# Designing a minibinder against RraA

The target is the ribonuclease E activity regulator RraA from Burkholderiales.

Target sequence: MNSTSTCDWCDAHKSTAQGPQELRVLALPWRSYGARATFSGPAVTVQALDDNSEVKRWLESPGEGRVLVVDGHGSMRRALLGGNMAASAARQGWAGVLVCAAVRDVAELALADVGIFALGTVPLPTERRGQGLSQIPVRLGGVTVLPGDLIVADADGVIALPPAFSTGPSMAAGAAS

Starting binder sequence: MPLDEFTDEELDEINRRYGNALGAALAAYRSGKISAETAGQYARAYLQFLILRAARDERRRRQ

Structure prediction before any mutation:
Amino acid sequence: MNSTSTCDWCDAHKSTAQGPQELRVLALPWRSYGARATFSGPAVTVQALDDNSEVKRWLESPGEGRVLVVDGHGSMRRALLGGNMAASAARQGWAGVLVCAAVRDVAELALADVGIFALGTVPLPTERRGQGLSQIPVRLGGVTVLPGDLIVADADGVIALPPAFSTGPSMAAGAAS
Amino acid sequence: MPLDEFTDEELDEINRRYGNALGAALAAYRSGKISAETAGQYARAYLQFLILRAARDERRRRQ
Repeated sequence: MNSTSTCDWCDAHKSTAQGPQELRVLALPWRSYGARATFSGPAVTVQALDDNSEVKRWLESPGEGRVLVVDGHGSMRRALLGGNMAASAARQGWAGVLVCAAVRDVAELALADVGIFALGTVPLPTERRGQGLSQIPVRLGGVTVLPGDLIVADADGVIALPPAFSTGPSMAAGAAS
Repeated sequence: MPLDEFTDEELDEINRRYGNALGAALAAYRSGKISAETAGQYARAYLQFLILRAARDERRRRQ
């Protein structure tokens, strides 16, 4: 993961940043919980309010170096992700997970070889009632993330870039492998 | 409800972004850079957005 840092990306695009088709900063108080403090990859988007059914489905599927972007509406009522799903994400090859809500099992998250950023922790888990939508527009930190946007996360924050900034339709560029 | 948090202006911009992404994916497919399956993922995401927006617009008409 020797990629360009969020600060380096922002330096390169500071005159045009925050436009809808530009570099966007997901300005939320992210905290790092996973073993990887930096990560990047194409976005898979999920909208889920206190129901982690779609989060579970994705993280138990092959990650292919992608980042799961979860719009949990900033809820701190119940954790959307815990130790079991963090282990699955690492095993399945996800680069990372952004949880705009709460997580739990901090000690287990720290051992999972995957990036995990979230807004905080709560010990109570969510229910699984088959709710949520995937691969739709989600709003995090005042900006919209679409499927396929390049996510970059490190100690200084999280940004989203249009796919064309790095490789064009970059989820497809992985098809050369 | 899906897309209720977005204004009409925001949805117009999102629609443009989906269209641009699909256009770029189709060009990449034609030049051999991506598979048909990958290009199809962009098409399906855009179709889902259009359907969800139509449903959202219908809900607002009933109010």

Nothing here has been tested in the laboratory: all structures and all effects on binding are model predictions.

## 1. E5L + Q41Y

What happens when the binder's N-terminal loop gains a leucine and helix 2 gains a tyrosine?

E5L + Q41Y is predicted to boost binding greatly, and the variant becomes the parent. Binder Q41 has no lasting contact with the target, whereas Y41 reaches target Q135, resting against it and forming a hydrogen bond. Binder L52 also comes against target I136. In the loop, E5 hydrogen-bonds to target Q47 but lies near the like charge of target D71; L5 loses both interactions and only grazes target R139. The tyrosine's reach and the relief of repulsion are both plausible causes, and this variant alone cannot separate them.

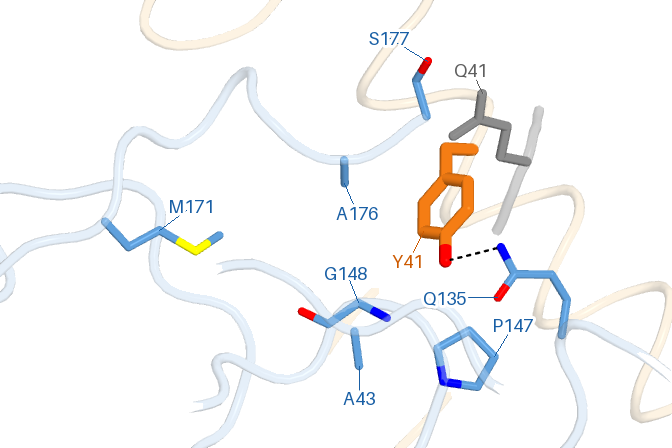
Q41Y, with the old side chain in gray, the new one in orange and target residues, including Q135, P147 and G148, in blue. Here and below, any dashes link polar atoms that lie close in one sampled model; only those that persist from model to model count as bonds in the text.

## 2. Q48K

How does a lysine compare with the glutamine at position 48 of helix 2?

Q48K outperforms the parent in silico and is carried forward. Binder Q48 hydrogen-bonds to the backbone of target S134 and Q135. K48 keeps the bond to S134 and, in place of the other, lies against target I136. Lysine probably suits this loop because its amine can donate to a backbone carbonyl while its hydrocarbon stem covers a nonpolar neighbour.

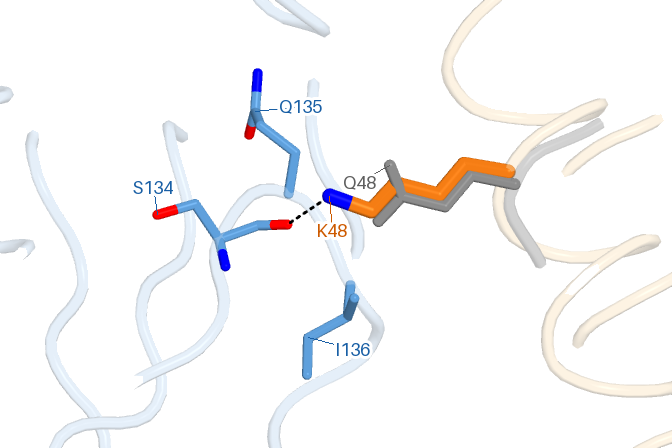
Q48K beside target S134, Q135 and I136.

## 3. R17T

What does a short, branched threonine do at position 17 of helix 1?

R17T is predicted to be strongly deleterious, so the parent stays. Binder R17 forms a salt bridge with target D149, hydrogen-bonds to the backbone of target T144, and lies along target Q21, R24 and L146, despite sharing a charge with R24. With T17, the binder cannot be placed reliably on the target. Threonine likely lacks the length and charge to replace these interactions.

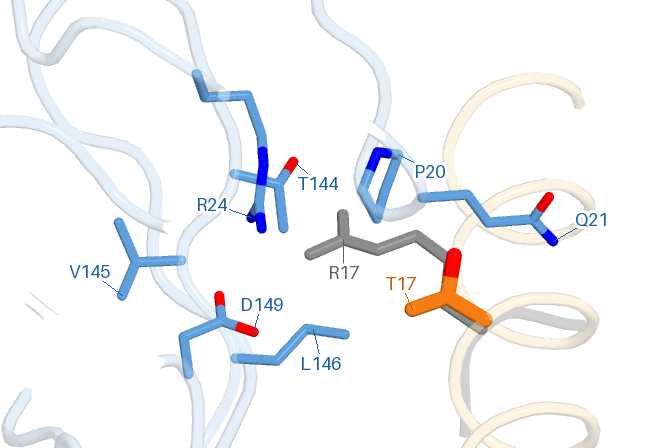
R17T with target Q21, R24, T144, L146 and D149.

## 4. E10Y + T38L

What follows from putting a tyrosine in helix 1 and a leucine in helix 2?

The predicted effect of E10Y + T38L is strongly negative, and neither mutation is kept. In the parent, binder E10 forms a salt bridge with target R139, while binder T38 has no consistent partner on the target. The variant's binding mode is uncertain. Losing the charge pair is a reasonable suspect, but neither mutation is tested alone, so L38 may contribute.

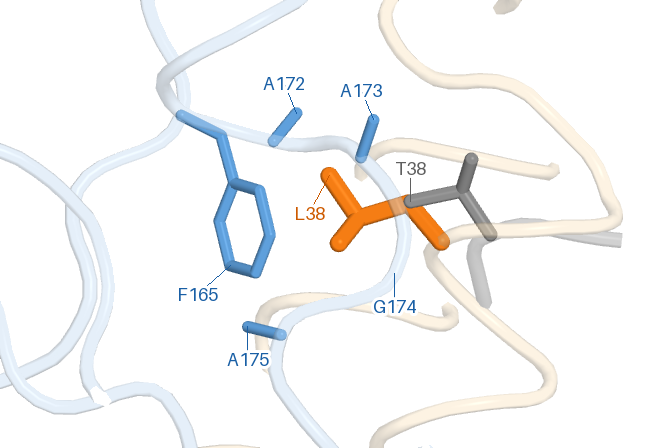
T38L, with the variant laid onto the parent's pose, near target F165 and A172 to A175.

## 5. E13N

How does the binder respond to a shorter, neutral side chain at position 13 of helix 1?

E13N ranks far lower than the parent and is dropped. Binder E13 only brushes target Q21; N13 makes no persistent contact, and the binder settles differently. So faint a contact does not explain so large a loss. Asparagine favours helices less than glutamate does, which may play a part.

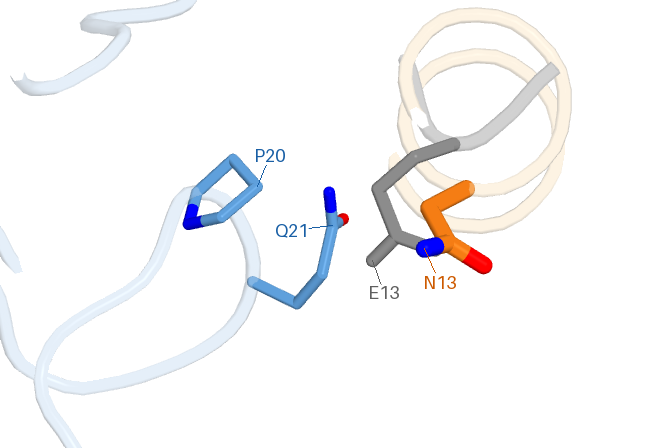
E13N near target P20 and Q21.

## 6. A21F

What is the effect of replacing alanine 21 in helix 1 with an aromatic ring?

A21F is predicted to diminish binding sharply, leaving the parent in place. Binder A21 sits against target P163. F21 keeps that contact and extends to target L146, D149 and P162, while binder A24 picks up target S166. The added contacts do not account for the outcome. One possibility is that the ring crowds the site or shields D149, the charged partner of binder R17, from water.

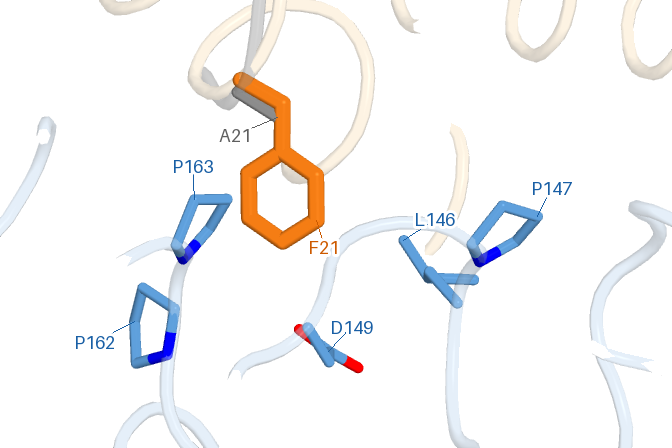
A21F among target L146, P147, D149, P162 and P163.

## 7. R17G

What if position 17 has no side chain at all?

R17G underperforms badly in silico and is discarded. The model finds no dependable arrangement for the complex. Glycine removes the groups that pair with target D149, bond to the backbone of target T144 and cover target L146, and it may also loosen helix 1. Any relief from repulsion by target R24 appears too small to compensate.

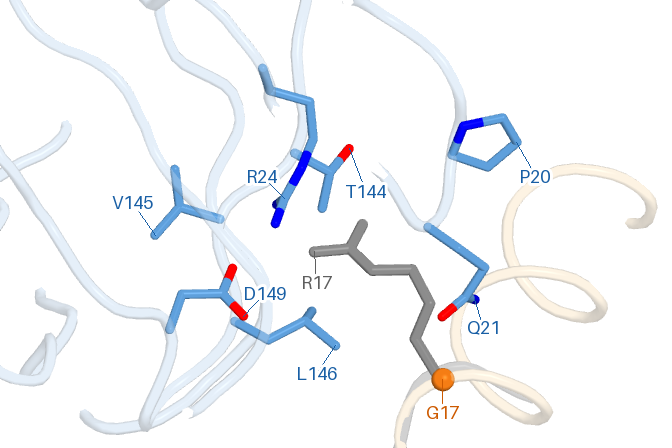
R17G, with the variant laid onto the parent's pose, near target R24, T144, L146 and D149.

## 8. R17N

How does a small amide fare at position 17?

For R17N the predicted effect is strongly negative, and the parent is unchanged. The binder's placement is again uncertain. Asparagine can donate hydrogen bonds, but it probably cannot reach the backbone of target T144 as arginine does, and it has no charge to offer target D149.

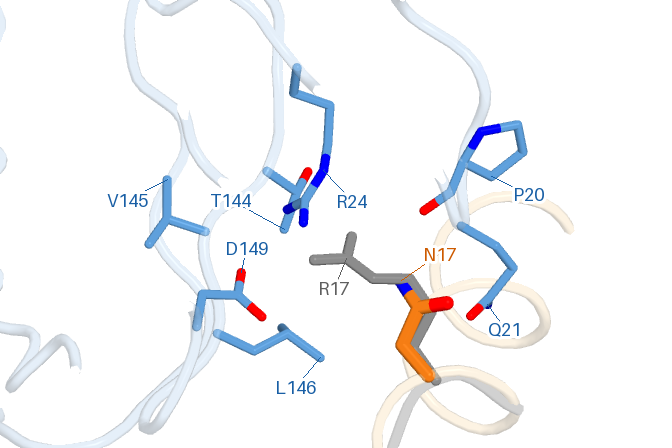
R17N, with the variant laid onto the parent's pose, near target Q21, T144, L146 and D149.

## 9. R17N + R44F

What changes when that asparagine is combined with a phenylalanine in helix 2?

R17N + R44F also ranks far below the parent and is not adopted. Binder R44 has no regular contact with the target, and the variant gives no trustworthy complex in which to examine F44. Since R17N alone is enough for a large predicted loss, this shows only that R44F does not rescue it.

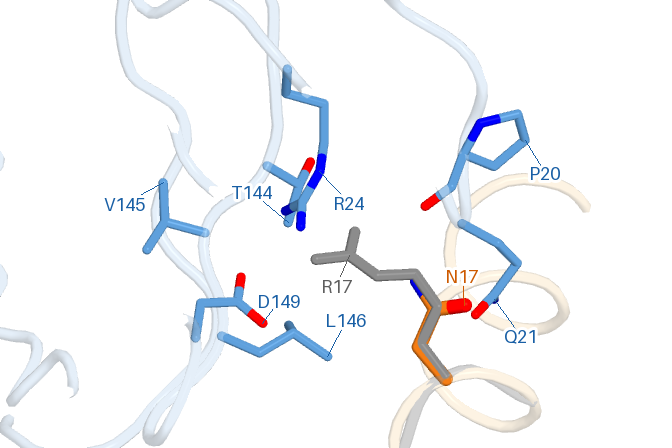
R17N in the double variant, laid onto the parent's pose, near target T144, L146 and D149.

## 10. I34M

What does exchanging one hydrophobic residue for another do in the loop between the helices?

I34M is predicted to be highly deleterious and is set aside. Both binder I34 and M34 touch target F165, but in the variant binder A28 loses its own contact with that ring. The branched, stiffer isoleucine may hold the loop and the end of helix 1 around F165 better than flexible methionine, though the contact change is modest for such an effect.

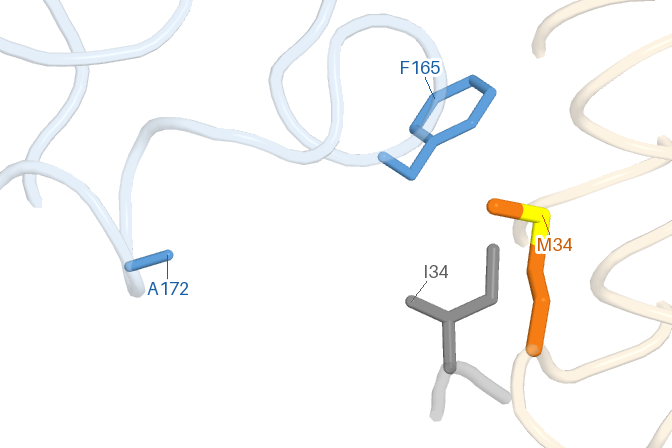
I34M next to target F165 and A172.

## 11. L5E

What happens when position 5 in the N-terminal loop returns to glutamate?

L5E is predicted to be beneficial, and this variant becomes the parent. Binder L5 makes only glancing contact with target R139, whereas E5 restores the hydrogen bond to target Q47. A polar side chain seems more useful here than a leucine with little to cover. The reversal also suggests that Q41Y drove the gain in variant 1, although that comparison was made before K48 was present.

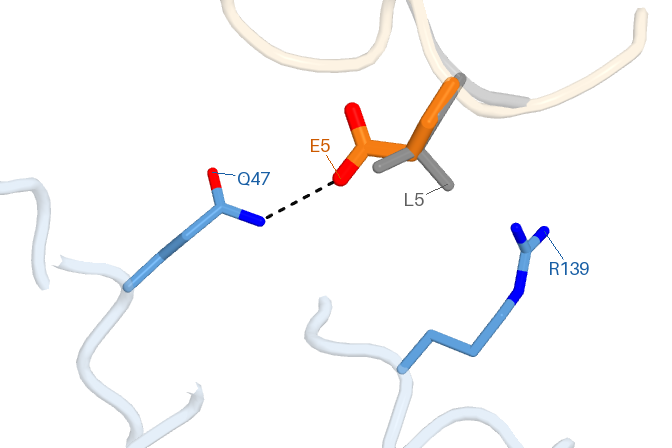
L5E with target Q47 and R139.

## 12. Y18K

How does a lysine behave in place of the tyrosine at position 18 of helix 1?

Y18K is predicted to diminish binding greatly, so Y18 stays. The tyrosine lies against target P137, L146 and P147. K18 instead hydrogen-bonds to the backbone of target Q135 and A176, and the binder moves. Binder L3 leaves target P137, binder I14 leaves target T144, and binder E5 trades its bond to target Q47 for a backbone hydrogen bond with target R139. New contacts from binder F6 to target V138 and binder E9 to target P20 do not make up the difference. The proline and leucine patch apparently needs a broad ring more than a flexible, charged chain.

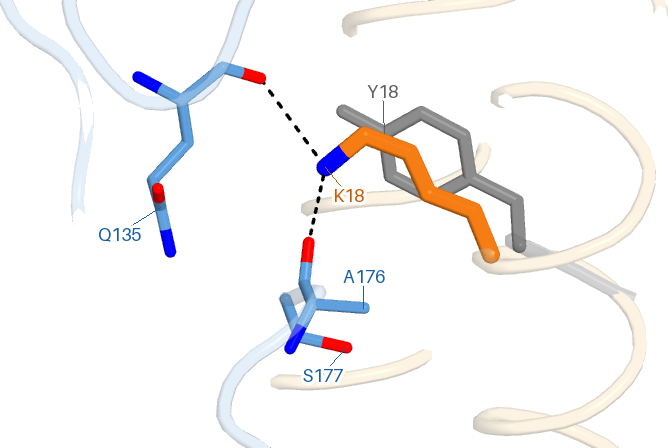
Y18K, with the old binder laid onto the new pose, near target Q135, A176 and S177.

## 13. R17I

What does a purely hydrophobic side chain do at position 17?

R17I ranks much lower and is not retained. Binder I17 touches target P20, Q21 and L146, but cannot form the salt bridge to target D149 or the bond to the backbone of target T144. The binder repositions, gaining contacts with target R139, V138 and I136 through its E5, F6 and L52. Meanwhile binder Y18 loses target L146 and P147, and binder A21 loses target P163. Arginine's polar tip therefore seems to help hold its neighbours in register.

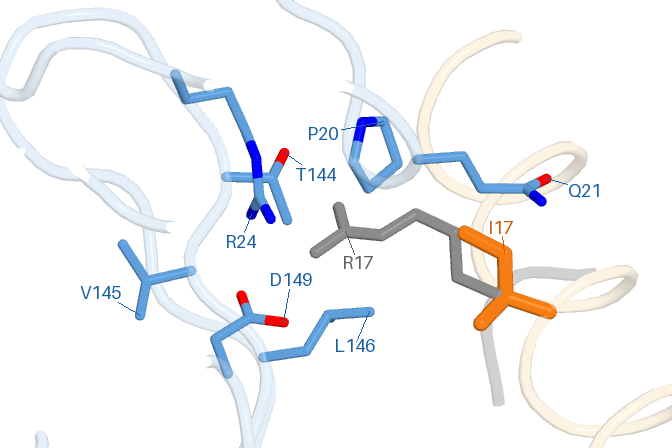
R17I with target P20, Q21, T144, L146 and D149.

## 14. A21E

How does an acidic residue fare at position 21 of helix 1?

A21E substantially underperforms the parent in silico and is dropped. Binder E21 still meets target P163, but the binder sits differently. Its R17 loses the bond to the backbone of target T144, its Y18 loses target P147, and its A25 loses target F165. New contacts to target R139, V138 and P20 do not compensate. With phenylalanine also unfavourable, the simplest inference is that this position needs to be small.

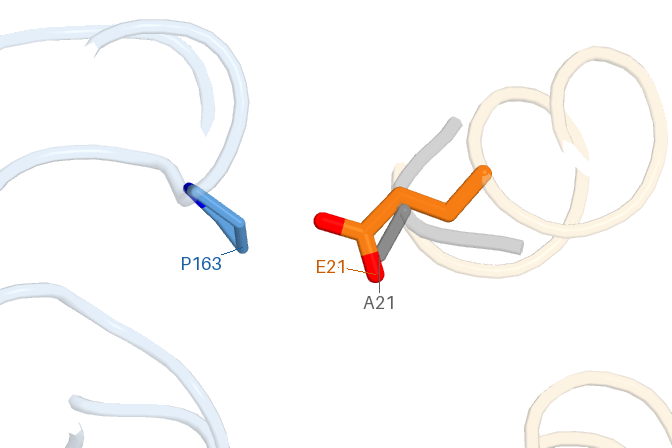
A21E beside target P163.

## 15. F49Q

What is the result of putting a polar amide at position 49 of helix 2?

The predicted effect of F49Q is large and negative, so the parent stands. Binder F49 rests against target P137, as do binder L3, F6, I14 and Y18. With Q49, no reliable complex emerges. Aromatic rings stack well on proline, and glutamine probably weakens this nonpolar cluster, perhaps along with the packing between the binder's helices.

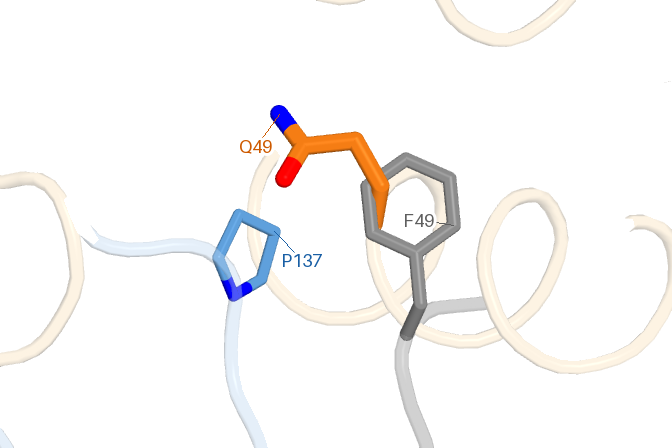
F49Q beside target P137.

## 16. R17Q + F49Y

What happens with a longer amide at position 17 and an added hydroxyl at position 49?

R17Q + F49Y is predicted to be severely deleterious, and neither mutation goes forward. In the parent, binder R17 pairs with target D149 and binder F49 covers target P137; the variant's placement is too uncertain to say what survives. Loss of arginine's charge fits the other results at position 17, but the tyrosine hydroxyl could also disturb the nonpolar cluster. The two effects cannot be separated.

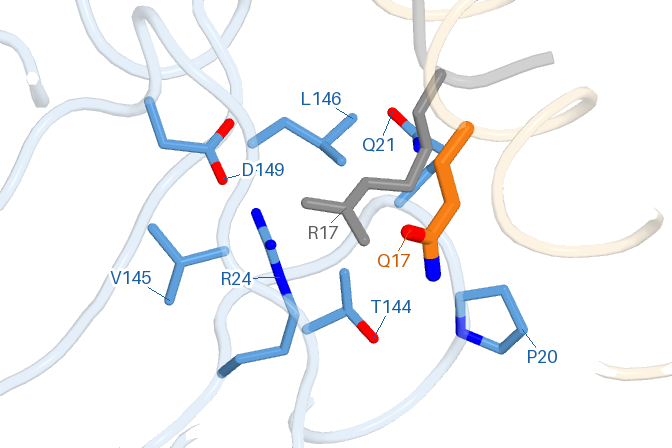
R17Q with target Q21, R24, T144, L146 and D149.

## 17. R17Y

How does a large aromatic residue with a polar tip compare with arginine 17?

R17Y ranks far lower, and the parent keeps its arginine. The model cannot settle on a convincing binding mode. Tyrosine offers length and a hydrogen-bond donor, but is rigid and neutral. It likely cannot engage target D149 and the backbone of target T144 together as the flexible, charged arginine does.

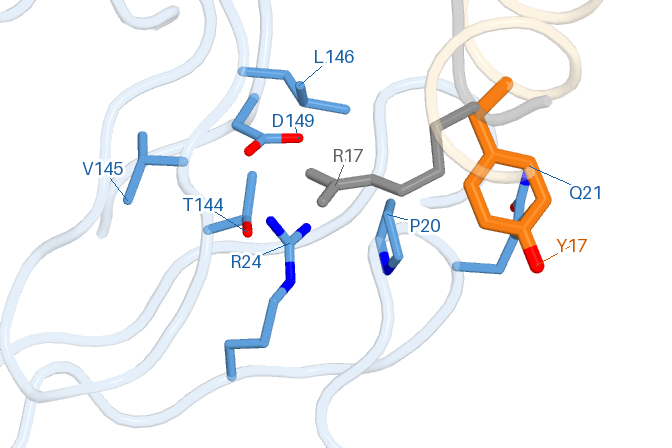
R17Y with target R24, T144, L146 and D149.

## 18. K48E

What does reversing the charge at position 48 of helix 2 do?

K48E is predicted to diminish binding steeply and is not kept. Binder K48 bonds to the backbone of target S134 and lies against target I136, whereas E48 only skims target Q135. The binder is displaced, and its R17 and A21 lose their contacts with target T144 and P163, respectively. Glutamine and lysine can both donate a hydrogen bond to a backbone carbonyl; glutamate cannot, which plausibly explains the loss.

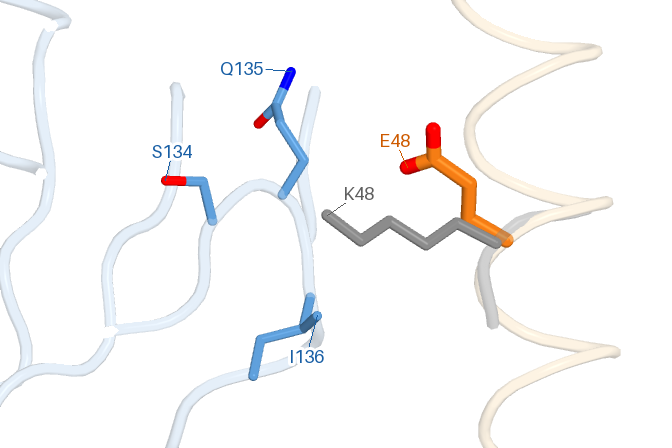
K48E beside target S134, Q135 and I136.

## The resulting design

The best design is variant 11, which differs from the start by Q41Y + Q48K. It ranks far higher than the starting binder, and its interface is predicted with confidence. Y41 is not among the steady contacts in this last model, so its role is less certain than variant 1 suggests.

Final binder sequence: MPLDEFTDEELDEINRRYGNALGAALAAYRSGKISAETAGYYARAYLKFLILRAARDERRRRQ

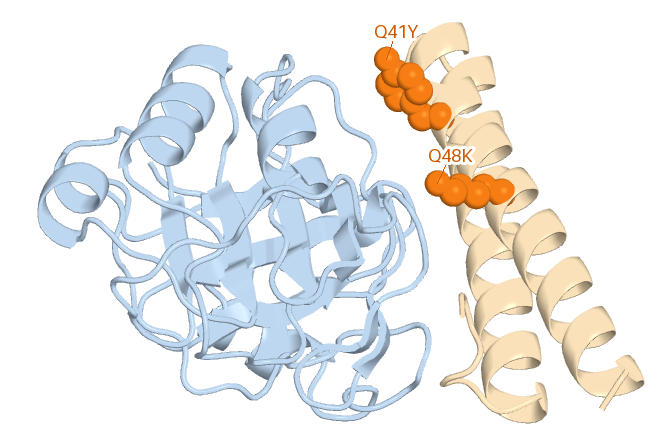
The whole final complex, with the target in pale blue, the binder in pale orange and the side chains that differ from the start as orange spheres.

## What this target wants from a binder

The predictions favour an arginine at binder position 17, reaching target D149 and the backbone of target T144. Next to it, they favour aromatic side chains: binder Y18 over target P137, L146 and P147, and binder F49 against P137. Binder L3, F6 and I14 complete that nonpolar cluster, though they are not varied here.

Around target P163 and F165, the predictions favour a close fit, with a small alanine at binder position 21 and isoleucine at 34, supported by binder A24, A25, A28 and Y42. At binder position 48, they favour a long hydrogen-bond donor for the backbone of target S134, with lysine ahead of glutamine. Glutamate is preferred to leucine at binder position 5, facing target Q47. Tyrosine at binder position 41 and the salt bridge from binder E10 to target R139 also appear worth keeping, on less direct evidence.

The changes to avoid, according to the model, are replacing R17, enlarging A21, swapping the rings of Y18 or F49 for flexible polar chains, and making position 48 acidic. Even the mild-looking E13N and I34M are strongly disfavoured, and added contacts alone, as with A21F, are no guarantee of better predicted binding.